User: The site on this Streptomyces lipoyl domain-containing protein mixes acidic side chains, threonines and a stretch of valine and proline. How does an antibody Fv cover such a surface while compensating the polar groups it takes out of water?

The target is: MTDVAVEVLLPKIGLTMQEGTIDEWLVPTGGAVAEGDALLRLATDKVDVDVEAEAAGRLHPVVPTGTTLPAGALIGWLLAEGEQPPDPAGTPMPAGSGS

The starting Fv is: VH: DVQLQESGPSLVKPSQTLSLTCSVTGDSVSSGFWSWIRKFPGNRLEYMGYVKPGGRSKYNPSLKSRISITRDTSKNQYYLDLNSVTTEDTATYYCANGNLAYWGQGTLVTVSA VL: DIVLTQSPATLSVTPGNSVSLSCRASQSIEYVLHWYQQKSHESPRLLIKYASELESGIPSRFSGSGSGTDFTLSINSVETEDFGMYFCQQDEKSPPTFGGGTKLEIK

Predicted structure:
Amino acid sequence: MTDVAVEVLLPKIGLTMQEGTIDEWLVPTGGAVAEGDALLRLATDKVDVDVEAEAAGRLHPVVPTGTTLPAGALIGWLLAEGEQPPDPAGTPMPAGSGS
Amino acid sequence: DVQLQESGPSLVKPSQTLSLTCSVTGDSVSSGFWSWIRKFPGNRLEYMGYVKPGGRSKYNPSLKSRISITRDTSKNQYYLDLNSVTTEDTATYYCANGNLAYWGQGTLVTVSA
Amino acid sequence: DIVLTQSPATLSVTPGNSVSLSCRASQSIEYVLHWYQQKSHESPRLLIKYASELESGIPSRFSGSGSGTDFTLSINSVETEDFGMYFCQQDEKSPPTFGGGTKLEIK
């Protein structure tokens, strides 16, 4: 199958959510997940929510925990084995792929 | 511009509760995470814990039931209470935002009889 | 807890020379390692996030590299304003932990 990096976007929880705060990743960086595995804990003003992975892959976070971002913001990638994350503008990668 | 400022006593007696306030300007304590960190003599830093949106808190297990971090959104402040202090709690205490990008100037608290 | 070991403890340098500071983790933290500067009587200042990502407003003479367990902060052509303490910090594994620091001082 196609080994294409999958975006992890900050999900919109409920009708009126505008932003969320990344509490923790429930998978180690570089760790493999399957679709439906618990991936991250998102904090909202009412409750903490465990968010599931929408695809299989290896986790590559791009935003530190404790960061507050709007719904839809890019927060990470799910990568195939050996795949490098796409080079988003202004975000350097640990493998020296960005600058 | 987010700014954080610690305030509270500089001297606390053993067995008492250390209570500090962080005043925040340029952002609202009602959203995001708000943290406490301390630096011991000898430059060892320890992450203490944080308060989340909605007022839920999470703590470093090393501090267990001694620590409480709370907030008052109407004053745009959040607080540290550390119970049953000993001289080993002497440190400079910092408040910081959730991803530790913005820190206060720190306040030295000495625990001494 | 993940232990971060910084070396050297003190580094004396003449302004204009370049230096490298080491941080080693007790187990792999991938790239989830951040660098802070703290000058006397100041709050810590974030320099580098994710091992190599320069924080906005930080001079380009600062750079970071490494992954896994071995990380380096480099300062190309040290300026007098750069003297102070440098800490690494990880948040791959809870709780977040800090290294013991490297003091950069004038030779």

Model: That balance can be examined by comparing each variant with the reference, the best design so far. All structures and outcomes here are computational predictions, not measurements. Binder residues are marked HC (heavy chain) or LC (light chain), and numbering is sequential along each chain, not by an antibody scheme.

User: Would you expect HC F33I with LC Y31F and LC D91N to loosen the binder's hold?

Model: Yes, the predicted hold loosens. In CDR-H1, HC Phe33 lies against target Thr21, Ile22, Asp23, Ala43 and Gly66, whereas isoleucine reaches only Thr21. LC Phe31 loses the tyrosine's hydrogen bonds to target His60 and the Pro61 backbone, while LC Asn91 preserves the bond to target Thr65. Either loss could explain the result, which new contacts nearby do not rescue.

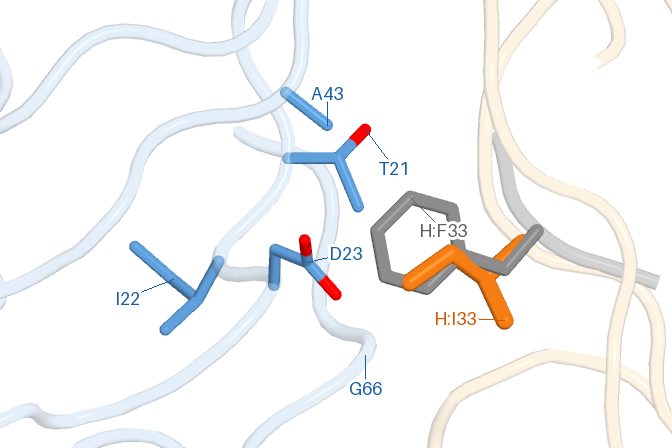
HC F33I beside target Thr21, Ile22, Asp23, Ala43 and Gly66, with the old side chain gray, the new one orange and target residues blue. Dashes in these pictures mark polar contacts in a single prediction; only those that persist from model to model count as bonds in the text.

User: Tag the variant with HC Y50H, LC Y31V and LC S52L: better, worse or tie?

Model: Worse, by a large predicted margin. In the reference, HC Tyr50 hydrogen-bonds to target Asp23, LC Tyr31 engages target Thr29, His60 and Pro61, and LC Ser52 only grazes the surface. The variant cannot be placed reliably, so its contacts are unknown, though losing both tyrosines is a plausible cause.

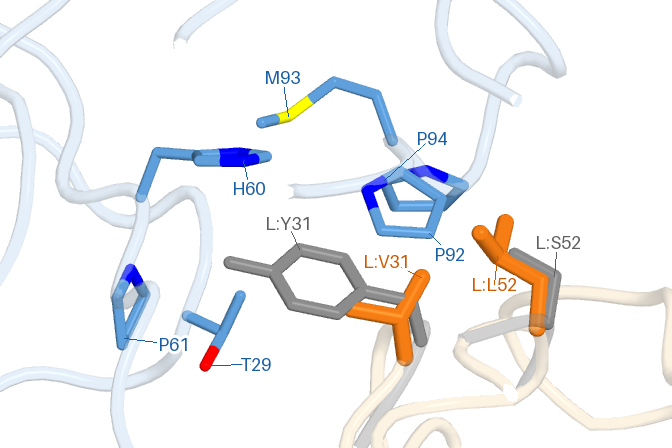
LC Y31V and LC S52L laid onto the reference pose, near target Thr29, His60, Pro61, Pro92 and Met93.

User: True or false: combining HC Y50D, HC R56P and LC V32Y changes binding very little.

Model: False; predicted binding deteriorates sharply, with no dependable bound arrangement. HC Asp50 would put negative charge near target Asp23. Proline cannot reproduce HC Arg56's salt bridge to target Asp48 or its hydrogen bonds to the Thr44 and Lys46 backbone. LC Tyr32 adds bulk where valine meets target Thr29. Any of these could contribute.

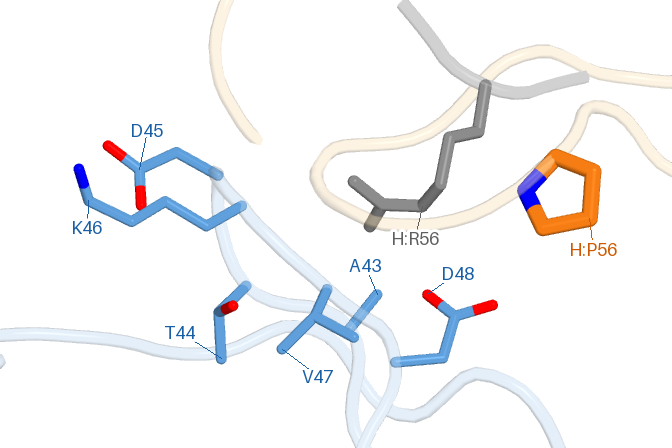
HC R56P laid onto the reference pose, beside target Ala43 through Asp48.

User: Does the Fv bind better with HC K58N, LC D91H and LC E92L?

Model: No, it is predicted to bind far worse. The reference has a salt bridge from HC Lys58 to target Glu24, and CDR-L3 hydrogen bonds from LC Asp91 to target Thr65 and LC Glu92 to target Thr29. Replacing these polar partners together may cost too much, but the variant's position is too uncertain to tell.

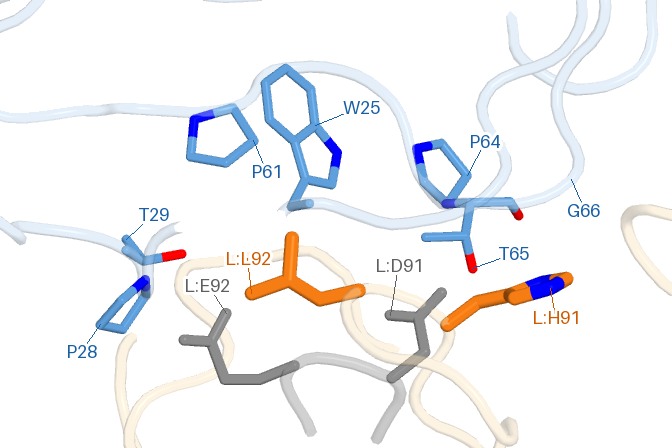
LC E92L and LC D91H with target Pro28, Thr29, Pro64 and Thr65.

User: How would you characterise the impact of HC G32A on the bound state?

Model: The modelled bound state is destabilised. Glycine and alanine alike only brush target Thr21 and Thr68, but the binder shifts. The contacts do not explain this; the methyl group may alter CDR-H1's preferred shape.

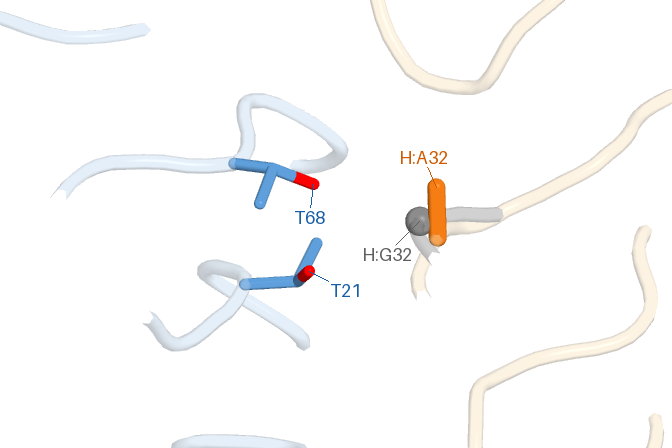
HC G32A near target Thr21 and Thr68.

User: Would you expect HC P53N to loosen the hold?

Model: No, the predicted hold is about the same. This CDR-H2 position trades contact with target Asp45 for a hydrogen bond to Thr21 and contact with Ala43 and Thr44. Meanwhile HC Tyr50 loses its bond to target Asp23, and HC Phe33 loses some packing. Gains and losses seem to cancel, and the starting design remains the reference.

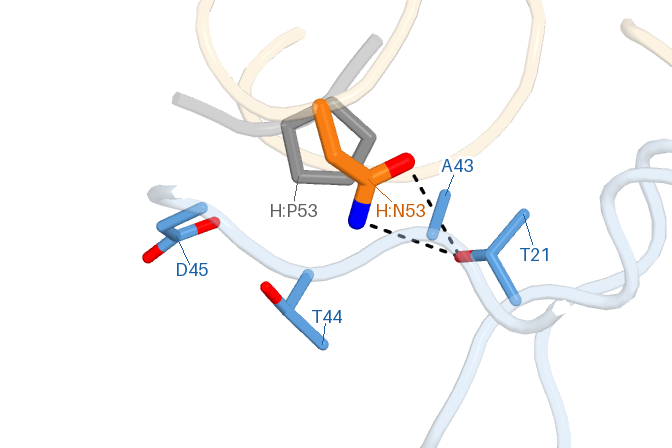
HC P53N among target Thr21, Ala43, Thr44 and Asp45.

User: Is HC F33L better, worse or a tie?

Model: Better, in the prediction, and it becomes the reference. Leucine keeps contact with target Thr21 and Gly66 but gives up Ile22, Asp23 and Ala43, the last now met by HC Pro53. A smaller, flexible hydrophobe may fit more comfortably than the ring, even while touching less. The earlier isoleucine branches differently and misses Gly66, but its accompanying substitutions prevent a clean comparison.

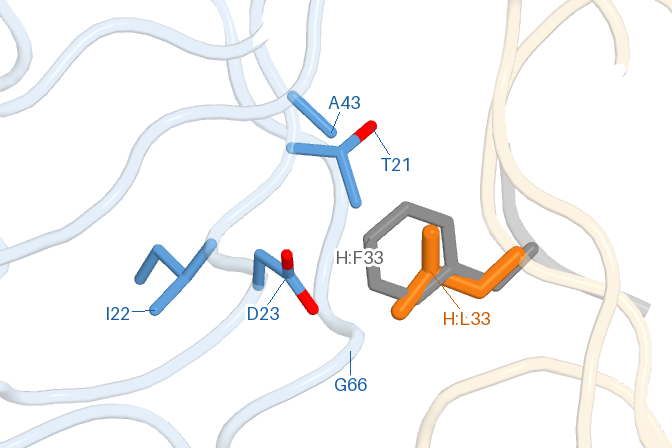
HC F33L with target Thr21, Ile22, Asp23, Ala43 and Gly66.

User: True or false: against this reference, LC Y50F changes binding very little.

Model: False; predicted binding improves, and the substitution is carried forward. The CDR-L2 ring still rests on target Val62, Val63 and Pro64, losing only its hydrogen bond to the Val63 backbone. On this nonpolar patch, that bond may not repay the cost of stripping water from the hydroxyl.

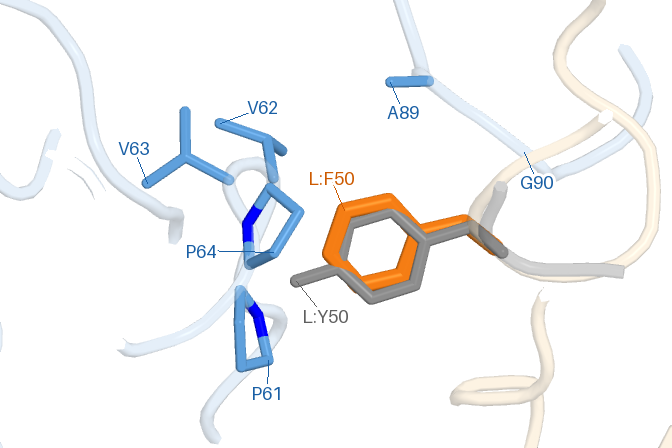
LC Y50F against target Pro61, Val62, Val63 and Pro64.

User: Does the updated reference bind better with HC G32A?

Model: No, predicted binding is about the same, so glycine stays. Contact with target Thr21 and Thr68 remains marginal. HC Gly54 gains a backbone hydrogen bond to target Thr44, while HC Arg56 loses its bonds to the target backbone and HC Leu33 leaves target Gly66. The cost of this substitution apparently depends on the surrounding sequence.

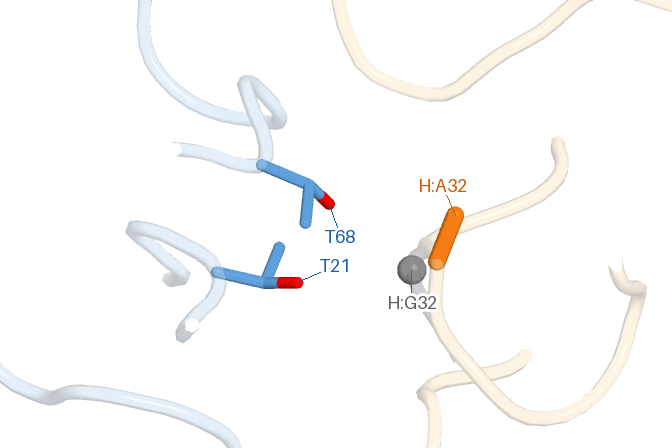
HC G32A beside target Thr21 and Thr68.

User: What does LC V32N do to the bound state?

Model: It destabilises the predicted complex. In CDR-L1, valine's packing against target Thr29 gives way to a hydrogen bond from asparagine, and the binder moves. The new bond may be worth less than the nonpolar fit it replaces.

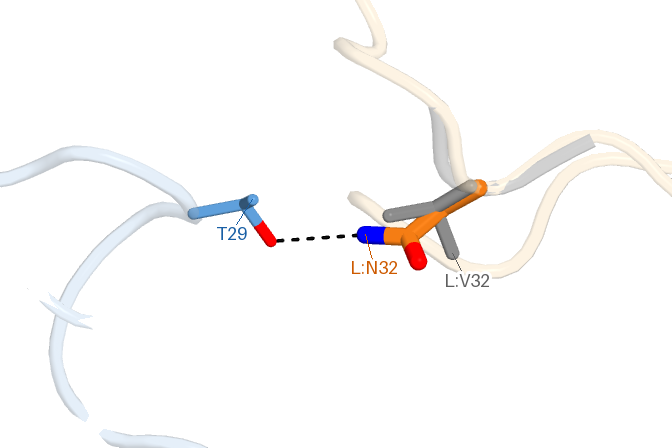
LC V32N next to target Thr29.

User: Would you expect HC K52R, HC R56K and LC E30S to loosen the hold?

Model: No, the computed hold is essentially unchanged, and the reference stays. HC Arg52 keeps lysine's salt bridges to target Asp23 and Asp48 and adds packing on Asp23, though it approaches the like-charged target Arg41. HC Lys56 loses arginine's network and only skims target Asp48. LC Ser30 meets target Thr29 as glutamate does. These effects may offset one another.

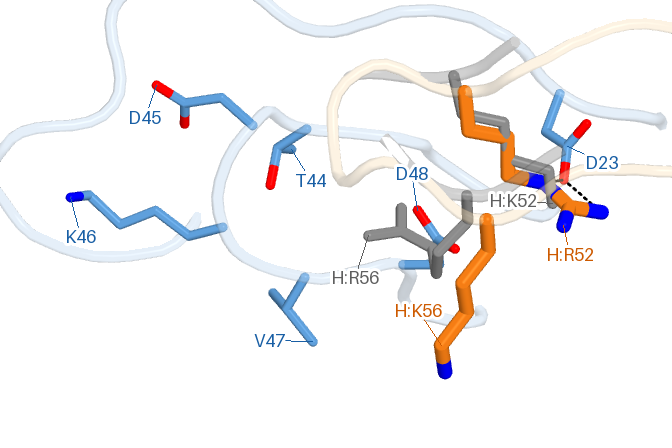
HC K52R and HC R56K with target Asp23 and Thr44 through Asp48.

User: Tag the variant with HC S31R, HC S57T and LC D91G: better, worse or tie?

Model: Better, as modelled, and all three enter the reference. HC Arg31 forms a salt bridge with target Glu19, which serine scarcely reaches. HC position 57 has no lasting target contact either way, and LC Gly91 gives up the hydrogen bond to target Thr65. The new charge pair is a plausible benefit, as is removing a carboxylate near an acidic target, but neither is tested alone.

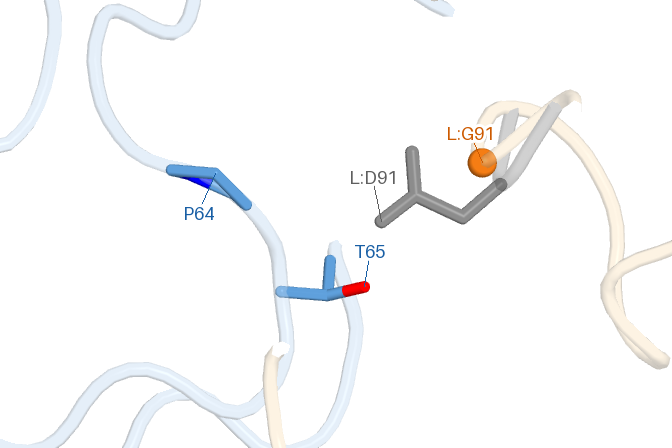
LC D91G near target Pro64 and Thr65.

User: True or false: HC G32N with LC F50Y and LC E92K makes little difference.

Model: False; predicted binding deteriorates greatly, and no trustworthy placement emerges. The variant enlarges HC Gly32, returns the hydroxyl to the target's valine and proline patch, and reverses the charge of LC Glu92, which hydrogen-bonds to target Thr29. Their shares of the damage cannot be separated.

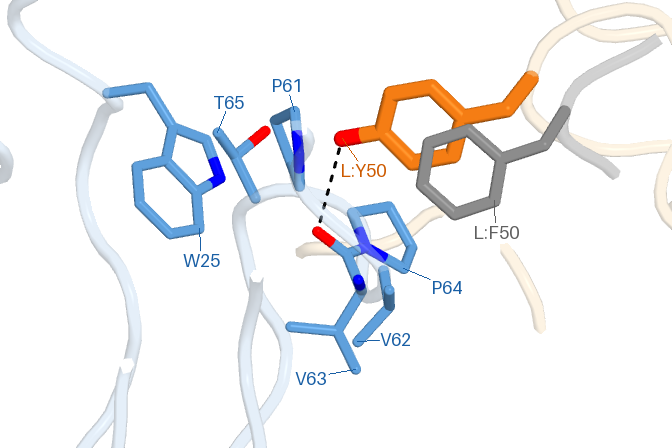
LC F50Y with target Trp25 and Pro61 through Thr65.

User: Does the Fv bind better with HC N99D?

Model: No, far worse in the prediction. In CDR-H3, HC Asn99 nestles against target Gly66 and Thr67, bonding backbone to backbone with the former and hydrogen-bonding to the latter. Aspartate loses all this and touches target Pro64 as the binder shifts. The side chains are similar in size, so the added charge or the missing amide donor is probably responsible.

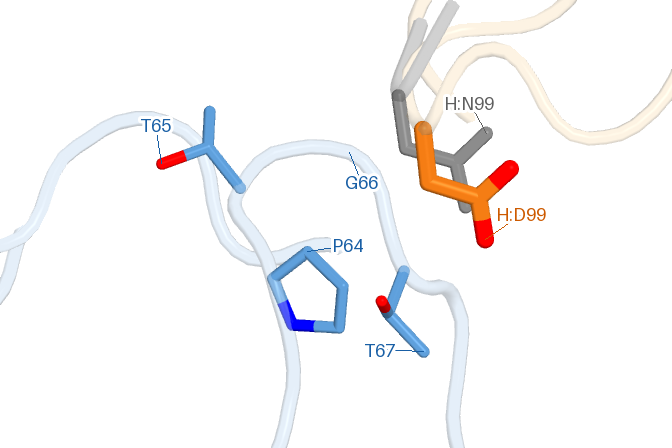
HC N99D beside target Pro64, Thr65, Gly66 and Thr67.

User: How would you characterise the impact of HC G54S?

Model: The modelled bound state is about as stable as before, so glycine stays. Slight contact with target Asp45 gives way to packing against Lys46, while HC Arg56 loses its bond to the target Thr44 backbone. It looks like an even trade.

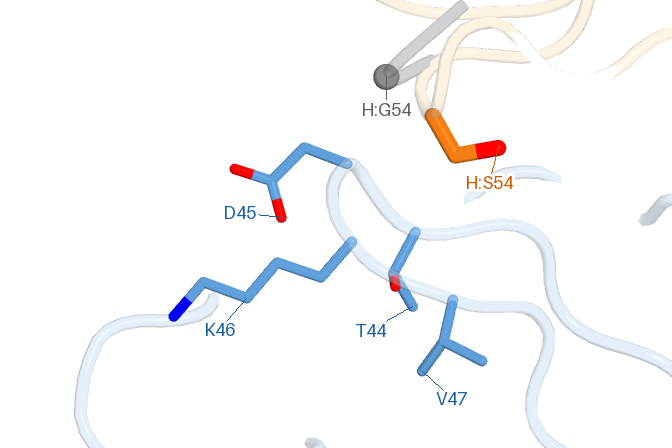
HC G54S near target Thr44, Asp45, Lys46 and Val47.

User: Would you expect HC K52E to loosen the hold?

Model: Yes, the predicted hold loosens greatly. HC Lys52 bridges target Asp23 and Asp48, and glutamate puts a negative charge beside both. Nearby HC Arg56 also loses its bonds to the target backbone and its contact with target Val47. Since arginine preserves the bridges in a tolerated variant, positive charge appears to be what matters.

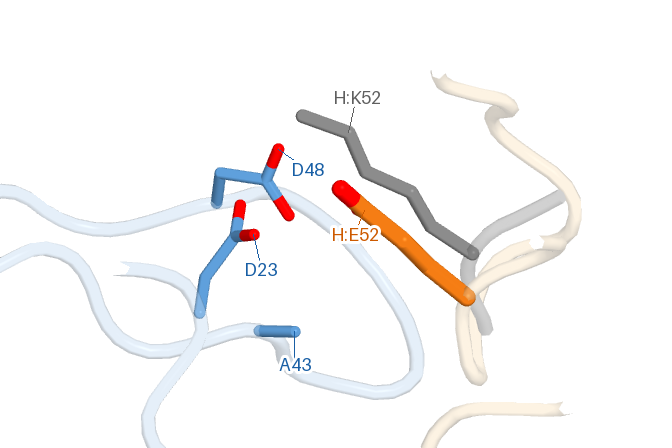
HC K52E with target Asp23, Ala43 and Asp48.

User: Better, worse or tie for LC F50H?

Model: Worse, as predicted. Histidine covers the same target Val62, Val63 and Pro64, so lost contacts are not the explanation. Like tyrosine, it is more polar than phenylalanine, which suggests that this patch prefers a plain hydrocarbon ring.

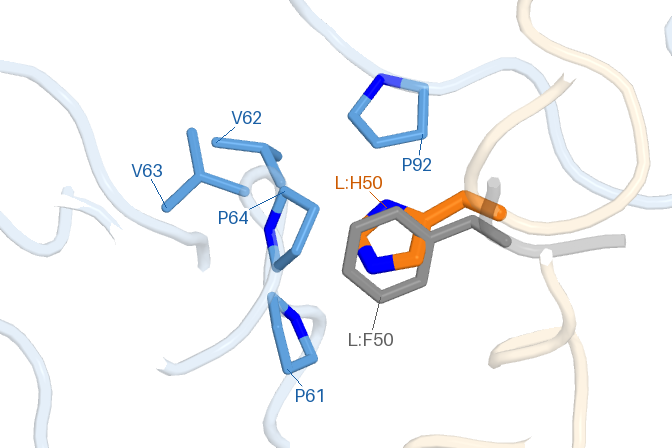
LC F50H against target Val62, Val63 and Pro64.

User: True or false: LC E30T, LC Y31R and LC F50Y together change binding very little.

Model: False; computed binding deteriorates severely. LC Thr30 still meets target Thr29. LC Arg31 keeps the hydrogen bonds to target His60 and Pro61, but it, LC Val32 and LC Glu92 all lose their packing against Thr29. LC Tyr50 regains its bond to the target Val63 backbone, although tyrosine here is less favoured when compared alone. Looser packing around Thr29 probably adds to that cost.

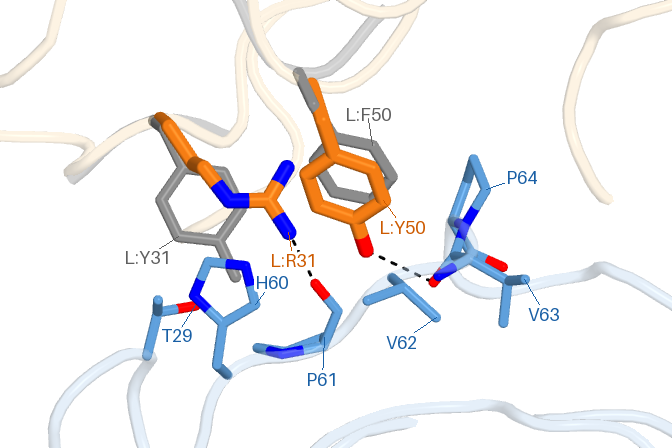
LC F50Y and LC Y31R with target Thr29 and His60 through Pro64.

User: Which design is best overall?

Model: The one carrying HC S31R, HC F33L, HC S57T, LC Y50F and LC D91G. It is predicted to bind far better than the start, with a confidently modelled interface.

Its sequence is: VH: DVQLQESGPSLVKPSQTLSLTCSVTGDSVSRGLWSWIRKFPGNRLEYMGYVKPGGRTKYNPSLKSRISITRDTSKNQYYLDLNSVTTEDTATYYCANGNLAYWGQGTLVTVSA VL: DIVLTQSPATLSVTPGNSVSLSCRASQSIEYVLHWYQQKSHESPRLLIKFASELESGIPSRFSGSGSGTDFTLSINSVETEDFGMYFCQQGEKSPPTFGGGTKLEIK

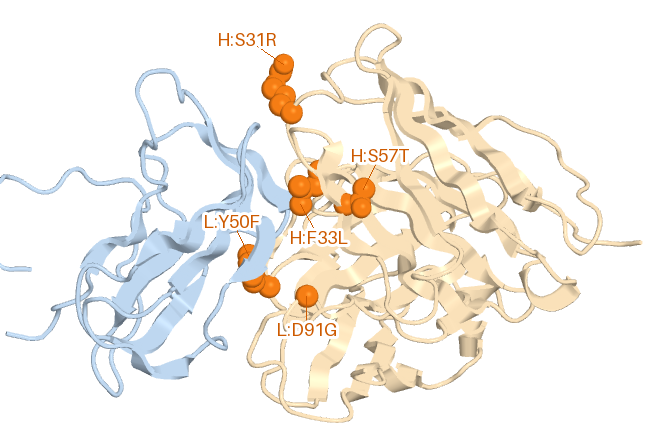
The final complex, with the target pale blue, the binder pale orange and side chains that differ from the start as orange spheres.

User: What does this target want from a binder?

Model: The predictions favour positive charge facing its acids: HC Lys52 at target Asp23 and Asp48, HC Arg56 at Asp48, HC Lys58 at Glu24 and HC Arg31 at Glu19. Of these, only HC position 52 is tested alone. They also favour a neutral amide, HC Asn99, at target Gly66 and Thr67.

Nonpolar contacts do best with HC Leu33 at target Thr21 and Gly66, LC Phe50 on target Val62 through Pro64, and LC Val32 at target Thr29. LC Tyr31 and LC Glu92 also seem worth keeping around Thr29, though that evidence comes from combined substitutions.

The predictions argue against acids at HC positions 52 and 99, and against polar replacements at LC positions 32 and 50, even when these offer an extra hydrogen bond. Enlarging HC Gly32 brings no predicted gain.